The target is methylated-DNA--protein-cysteine methyltransferase from the Terrabacteria group.

Target sequence: MKIGYDIYDSPIGLIHVVVDEIGARKVEIFEEDWIKYKNKHEFILKDVELCKDVILQLDEYFKGKRKNFSIPLSIEGTQFRKKVWEALQDIPYGETRNYLQIAEAIGNPKAVRAVGQANRSNQLPIIIPCHRVIGKSGNLVGFAGNRTPTQKLLLEIEGVNVDK

Starting nanobody, numbered sequentially: EVQLVESGGGLVQPGRSLTLSCAASGFTVDLLLMTWYRQAPGKQRELVAFIYGEFIKYADSVKGRFTISRDNAKNSIYLQMNSLRPEDTALYYCAAFAQSDGGYEEPQFYWGQGTQVTVSS

A model of the two together, with the target as the first chain:
């Protein structure tokens, strides 16, 4: 099975991407998390050609030339989590939603806590825009284990003010 | 530790120009995301511009009038503000997105104290 990784030097730091023969499998924004992942998957080697399309689309996103990703996804999860991640992908660039709105979009308005857990388990941040989910009052919540400074920057890149 | 010092604010007439400076210490501006933000009274703070390597972004309200730049020898960034308007009146902040000492924690925003720009007819 073909699998490889590459590194993108972005305004938010080094982003590691893992791509397999199906598509994008992992995006790690934080070095601490990449070290943990790589230690458990030492067989995954750098492969510039395999990762080339994902890296290009990330570069276009950060340069303001891309608002939507067209990348095959190689993700695994429960049907509930997959429905949440699909609903996240429907949040337009420069817009935000709260967890209740996502729960309503998947037809399960009582599942707000579970939607939050699915949002935090997203293995493809940026590509699946979990950063676009914020609290009802506009407060930053739930992105990559409450990594709020990075969420703020991603939203501001998209033209969303998050000063409140 | 990161320290940012803004200067160059003042009172100017509409249509005039002003250059803001931000001197940094505790890191190298060439290696980090450097930003300008502004906040008018009673308004939310907004991104004005950022620079990171070859990445430069401007808010739509300032495109074509403002230019962000970097001087690595002085470890400083600048904001050249041309064709100033009354709505540009705000407290302007320099900020860096950087890791603290040790390099093991999530990057954070580090803020200067701000410099006031007032555009008055």
């Amino acid at each position: 099975m073909k699998i490889g990784y590459d590194i993108y030097d972005s305004p938010i730091g080094l982003i590691h991407v893992v791509v397999d023969e199906i598509g994008a499998r992992k995006v790690e924004i934080f070095e601490e998390d990449w070290i943990k992942y790589k230690n458990k998957h030492e067989f995954i080697l750098k492969d510039v050609e395999l990762c080339k399309d994902v890296i290009l689309q990330l570069d276009e996103y950060f340069k303001g030339k891309r608002k939507n990703f067209s990348i095959p996804l190689s993700i695994e999860g429960t049907q509930f989590r997959k429905k949440v991640w699909e609903a996240l992908q429907d949040i337009p660039y420069g817009e935000t939603r709260n967890y209740l709105q996502i729960a309503e979009a998947i037809g399960n308005p009582k599942a707000v806590r579970a939607v939050g857990q699915a949002n935090r388990s997203n293995q493809l941040p940026i590509i699946i825009p979990c950063h676009r989910v914020i609290g009802k009052s506009g407060n930053l919540v739930g992105f990559a284990g409450n990594r709020t400074p990075t969420q703020k920057l991603l939203l501001e890149i998209e033209g969303v003010n998050v000063d409140k | 530790e990161v320290q940012l010092v803004e200067s160059g604010g003042g009172l100017v007439q509409p249509g005039r120009s002003l250059t803001l400076s931000c001197a940094a210490s505790g890191f190298t501006v060439d290696l980090l995301l450097m930003t300008w933000y502004r906040q008018a009274p009673g308004k939310q703070r907004e991104l004005v511009a950022f620079i990171y390597g070859e990445f430069i972004k401007y808010a739509d309200s300032v495109k074509g009038r403002f230019t962000i730049s970097r001087d690595n020898a002085k470890n400083s960034i600048y904001l050249q503000m041309n064709s100033l308007r009354p709505e540009d009146t705000a407290l302007y902040y320099c900020a860096a997105f950087a890791q603290s000492d040790g390099g093991y924690e999530e990057p954070q925003f580090y803020w200067g104290q701000g410099t006031q720009v007032t555009v008055s007819s």

All structures and binding outcomes here are computed predictions, untested by experiment.

## Mutant 1

Problem: The binder's Y52, in CDR2, hydrogen-bonds to target D9 and rests against S10 and P11. Evaluate the effect of Y52K on affinity.

Solution: Predicted affinity increases, and this becomes the working design. Lysine keeps the packing, hydrogen-bonds to the target's S10 backbone and forms a salt bridge with D9. Pairing with that acid probably explains the gain.

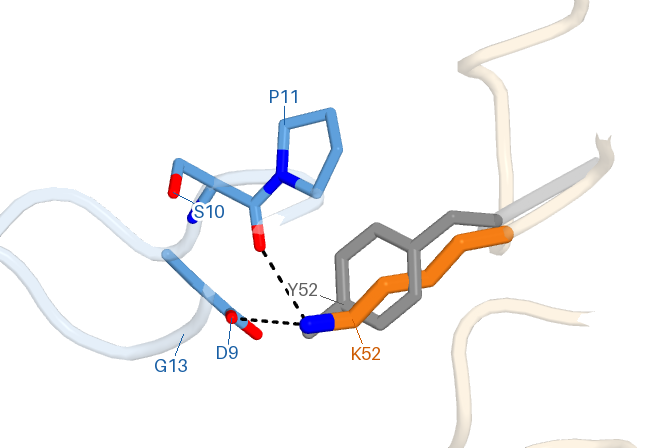
Y52K beside target D9, S10 and P11, with the old side chain gray, the new orange and the target blue. Each close-up shows one of several predicted models, with close polar atoms joined by dashes; the discussion ignores those that don't recur across predictions.

## Mutant 2

Problem: In CDR3, F97 nestles among target I12, P149, T150 and L153. Is F97N expected to increase affinity?

Solution: No, a large decrease is expected, so F97 stays. The mutant cannot be placed reliably on the target. A small polar amide presumably suits this mostly hydrophobic patch poorly.

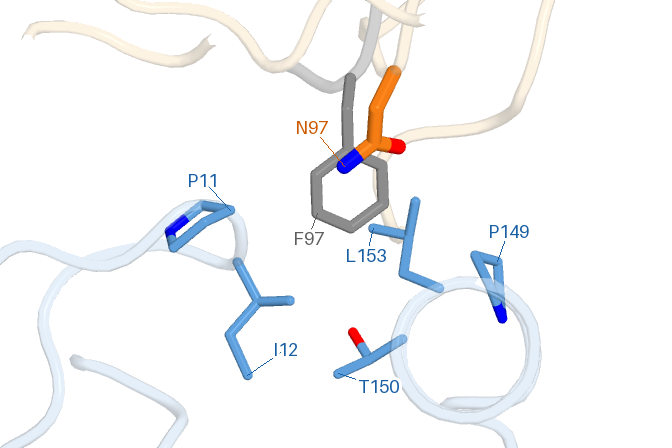
F97N with target I12, P149, T150 and L153.

## Mutant 3

Problem: Does F97M, which offers the same target patch a flexible nonpolar chain, weaken binding?

Solution: Yes, predicted binding weakens greatly, and the mutation is dropped. Methionine touches only target L153, and binder Y104 loses contact with target E32. Hydrophobicity alone seems insufficient without the ring's breadth.

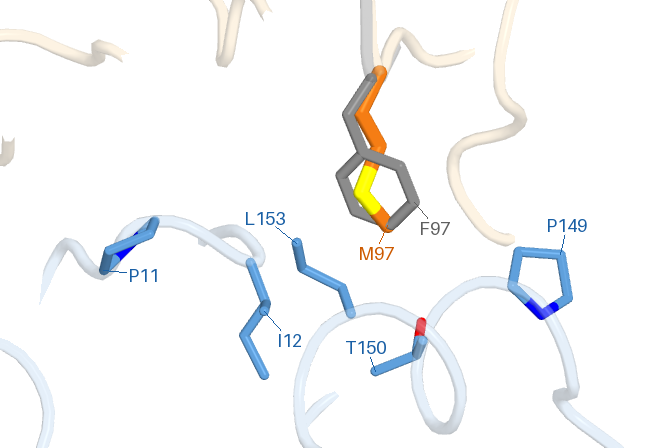
F97M with target I12, P149, T150 and L153.

## Mutant 4

Problem: Binder K52 pairs with target D9, while E106 in CDR3 touches target F30, R147 and P149 and hydrogen-bonds to T150. If the binder carried K52R and E106D, would binding get stronger?

Solution: No, predicted binding stays about the same, and the working design stands. Arginine keeps the D9 bridge. The shorter aspartate gives up target P149 and T150 but forms a salt bridge with R147, so gains and losses may cancel.

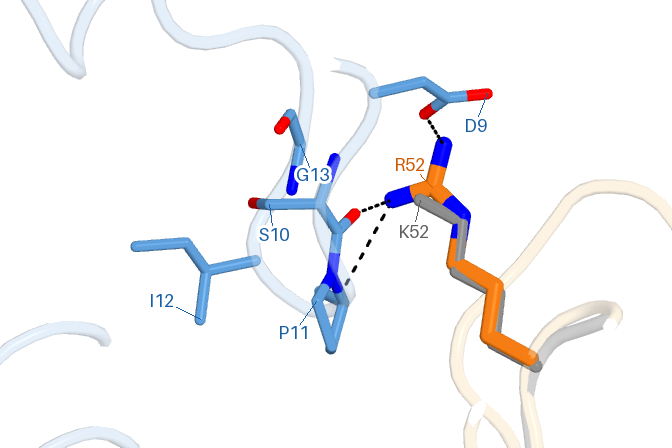
K52R with target D9, S10 and P11.

## Mutant 5

Problem: Binder K52 also lies against target S10 and P11. Say what K52R alone does to the interaction.

Solution: It loosens the modeled interaction, so lysine stays. Arginine retains the salt bridge and backbone hydrogen bond but loses packing against target S10, perhaps because its broad tip fits less well. This suggests that E106D offsets a cost in the preceding mutant.

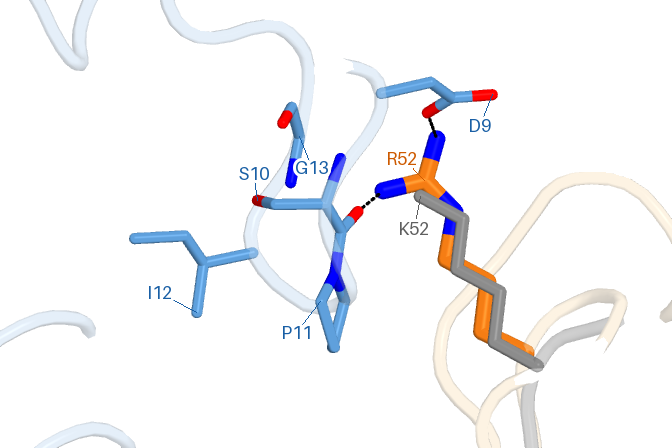
K52R beside the target stretch from D9 to G13.

## Mutant 6

Problem: Q108, in CDR3, only grazes target P149. Should the Q108M mutant bind worse than the working design?

Solution: Yes, it is predicted to bind worse and is set aside. Methionine grazes P149 too, so local contacts do not explain the result. Elsewhere, changes are mixed: binder Y37 loses a hydrogen bond to target K152, for example, while binder Q99 gains bonds to the target backbone.

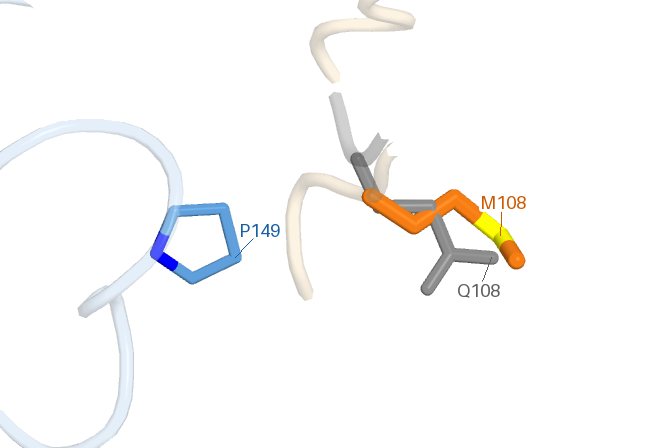
Q108M with target P149.

## Mutant 7

Problem: Binder K52 bridges to target D9, while its CDR2 neighbor G53 makes no lasting contact. Evaluate the combined effect of K52Y and G53K on affinity.

Solution: Predicted affinity increases, and both mutations enter the working design. K53 takes over the salt bridge, while tyrosine hydrogen-bonds to target D9 and lies along D9, S10 and P11. Only G53K separates this mutant from the start, so it earns the credit, probably by supplying the charge without displacing the ring.

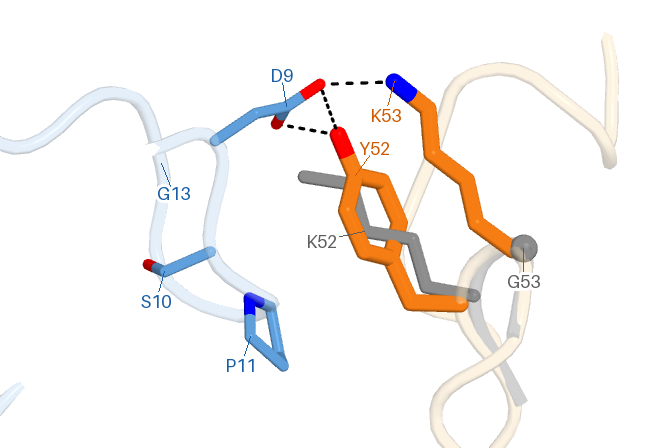
K52Y and G53K with target D9, S10 and P11.

## Mutant 8

Problem: Binder K53 now pairs with target D9. Is K53L expected to increase affinity?

Solution: No, a steep decrease is expected, and lysine is kept. Leucine merely brushes D9, and binder Y104 loses target E32. A nonpolar chain cannot replace the charge pair, which likely accounts for the drop.

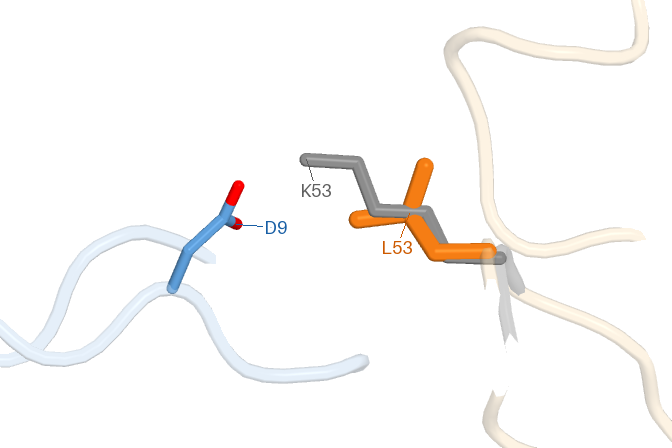
K53L with target D9.

## Mutant 9

Problem: Binder Y52 hydrogen-bonds to target D9 and covers D9 through P11. Does Y52H weaken binding?

Solution: Yes, predicted binding is far weaker, so tyrosine stays. Histidine touches target P11 and bonds to the S10 backbone but loses D9, apparently lacking the reach.

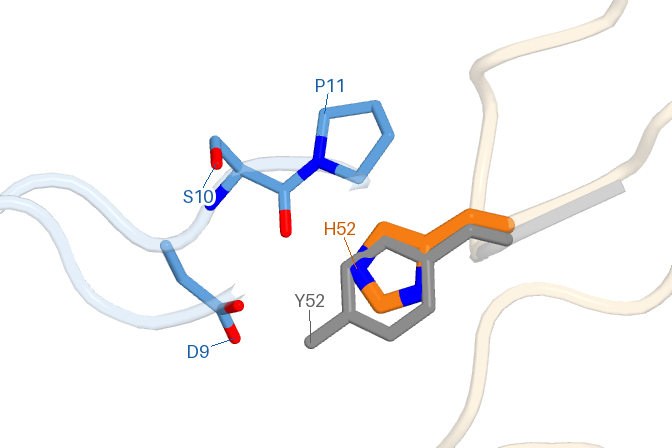
Y52H with target D9, S10 and P11.

## Mutant 10

Problem: E54, in CDR2, forms a salt bridge with target K63 but sits near the like-charged D59. With E54H, would binding get stronger?

Solution: No, it is predicted to weaken, and E54 remains. Histidine finds no stable contact. Losing the attraction seems to outweigh any relief from repulsion.

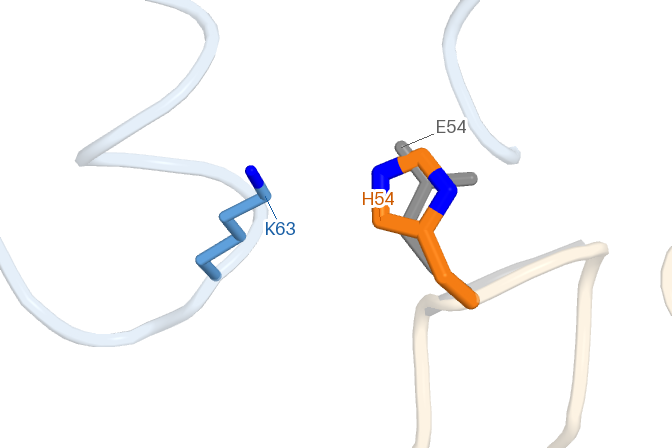
E54H with target K63.

## Mutant 11

Problem: Binder F97 spans target I12, P149, T150 and L153. Say what F97S does to the interaction.

Solution: It greatly loosens the modeled interaction and is discarded. Serine scarcely reaches target L153, probably leaving the ring's space unfilled.

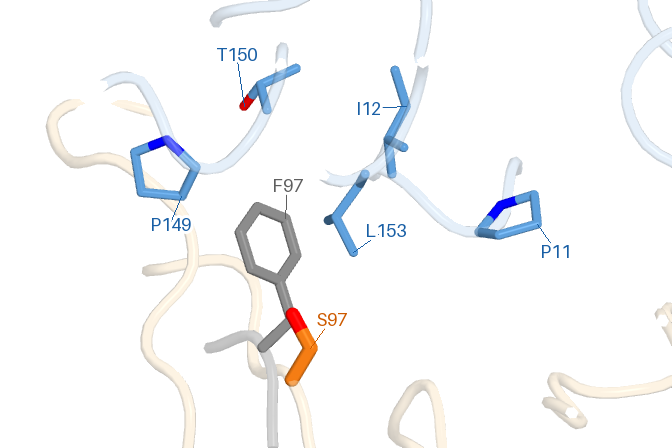
F97S with target I12, P149, T150 and L153.

## Mutant 12

Problem: Y52F removes the hydroxyl from the binder tyrosine that hydrogen-bonds to target D9. Should this mutant bind worse than the working design?

Solution: Yes, worse binding is predicted, so Y52 is retained. Phenylalanine preserves the packing but not the hydrogen bond, and binder F50 loses target P11. The hydroxyl appears to contribute beyond the ring itself.

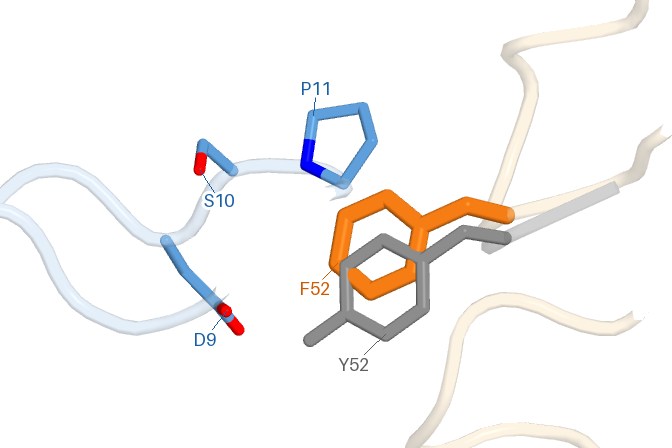
Y52F with target D9, S10 and P11.

## Mutant 13

Problem: F97T puts a short, branched side chain where the binder's ring meets target I12, P149, T150 and L153. Evaluate its effect on affinity.

Solution: Predicted affinity falls sharply, and F97 stays. Threonine only skims target L153, and other contacts shift, including loss of the bridge from binder E54 to target K63. It is probably too small and polar for this patch.

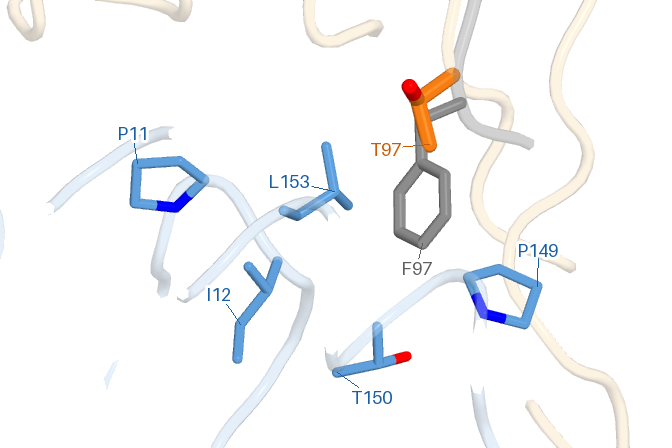
F97T with target I12, P149, T150 and L153.

## Mutant 14

Problem: F109, in CDR3, leans on target P149, K152 and L153. Is F109L expected to increase affinity?

Solution: No, little change is expected, and the mutation is not adopted. Leucine retains only target K152, suggesting that this ring's other contacts matter little.

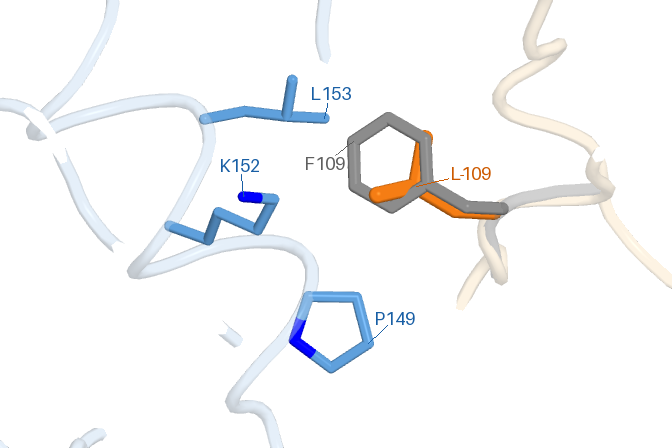
F109L with target P149, K152 and L153.

## Mutant 15

Problem: L33, in CDR1, touches target L153. Does L33K weaken binding?

Solution: Yes, predicted binding weakens greatly, and the mutant is dropped. Lysine lies against target P11 and I12 instead, while binder F50 loses target I157 and binder E106 loses a hydrogen bond to target T150. An unpaired charge in nonpolar surroundings is a likely cause.

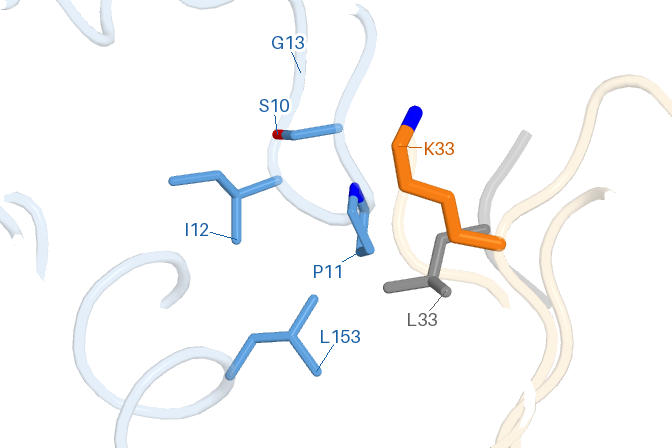
L33K with target P11, I12 and L153.

## Mutant 16

Problem: If the binder carried L33T, shortening the side chain that touches target L153, would binding get stronger?

Solution: Yes, it is predicted to strengthen, and L33T joins the working design. Threonine trades that contact for a hydrogen bond to the target's P11 backbone, plausibly a good partner for a small, neutral donor. Shifts in CDR3 may also contribute: E106 bridges to target R147, though it nears target E32, and binder P107 replaces it against target F30.

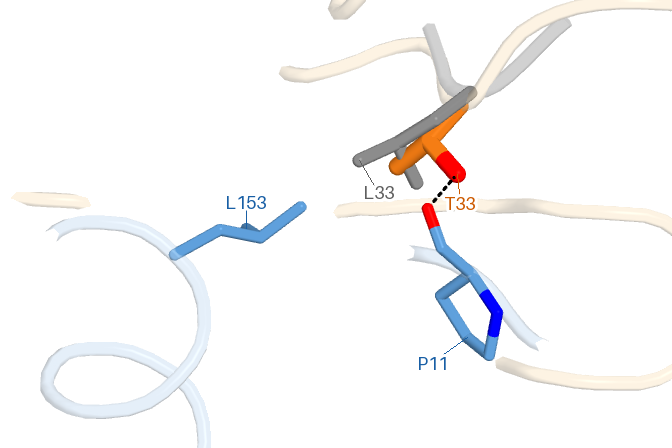
L33T with target P11 and L153.

## Mutant 17

Problem: In CDR2, Y52 covers target D9 through P11, and F55 contacts target Y8, P11, F62 and K63. Should a mutant with Y52T and F55G bind worse than the working design?

Solution: Yes, far worse binding is predicted, and neither mutation is kept. No dependable bound arrangement emerges. Removing both rings probably strips away much of the packing, but their separate effects are unresolved.

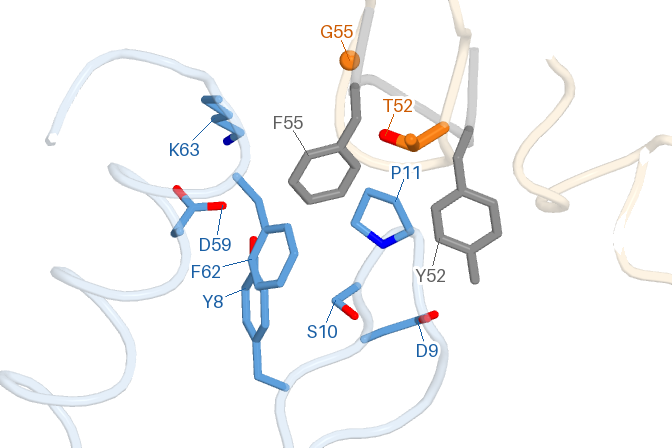
Y52T and F55G laid onto the working design's pose, with target Y8, D9, P11, F62 and K63.

## What the predictions favor

The best design is mutant 16, which differs from the start by L33T and G53K and is predicted to bind far better.

Final sequence: EVQLVESGGGLVQPGRSLTLSCAASGFTVDLLTMTWYRQAPGKQRELVAFIYKEFIKYADSVKGRFTISRDNAKNSIYLQMNSLRPEDTALYYCAAFAQSDGGYEEPQFYWGQGTQVTVSS

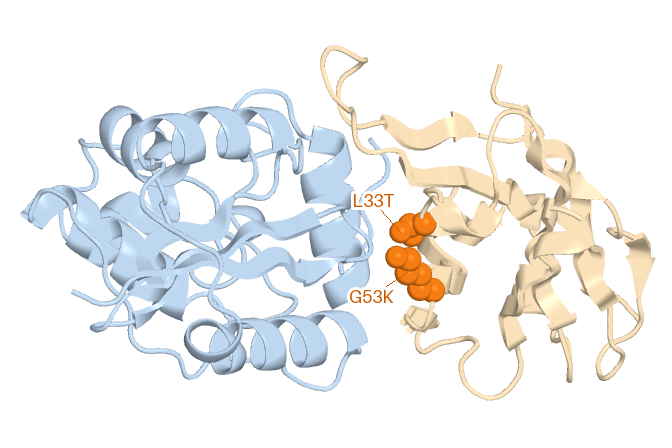
The final complex, with the target pale blue, the binder pale orange and side chains that differ from the start as orange spheres.

The predictions favor a binder that engages the target's D9 to P11 stretch with lysine at 53 for a salt bridge, tyrosine at 52 for packing and a hydrogen bond, and small, neutral threonine at 33 for the backbone. They also favor phenylalanine at binder position 97 against target I12, P149, T150 and L153, where every replacement tried fares far worse.

Glutamate is preferred to histidine at binder position 54, although its bridge to target K63 is absent from the final model. Binder F55 looks worth keeping but is never changed alone, while position 109 tolerates leucine. In the binder, the predictions argue against shrinking 97, putting lysine at 33, removing the charge at 53, replacing Y52 with histidine or phenylalanine, and placing methionine at 108.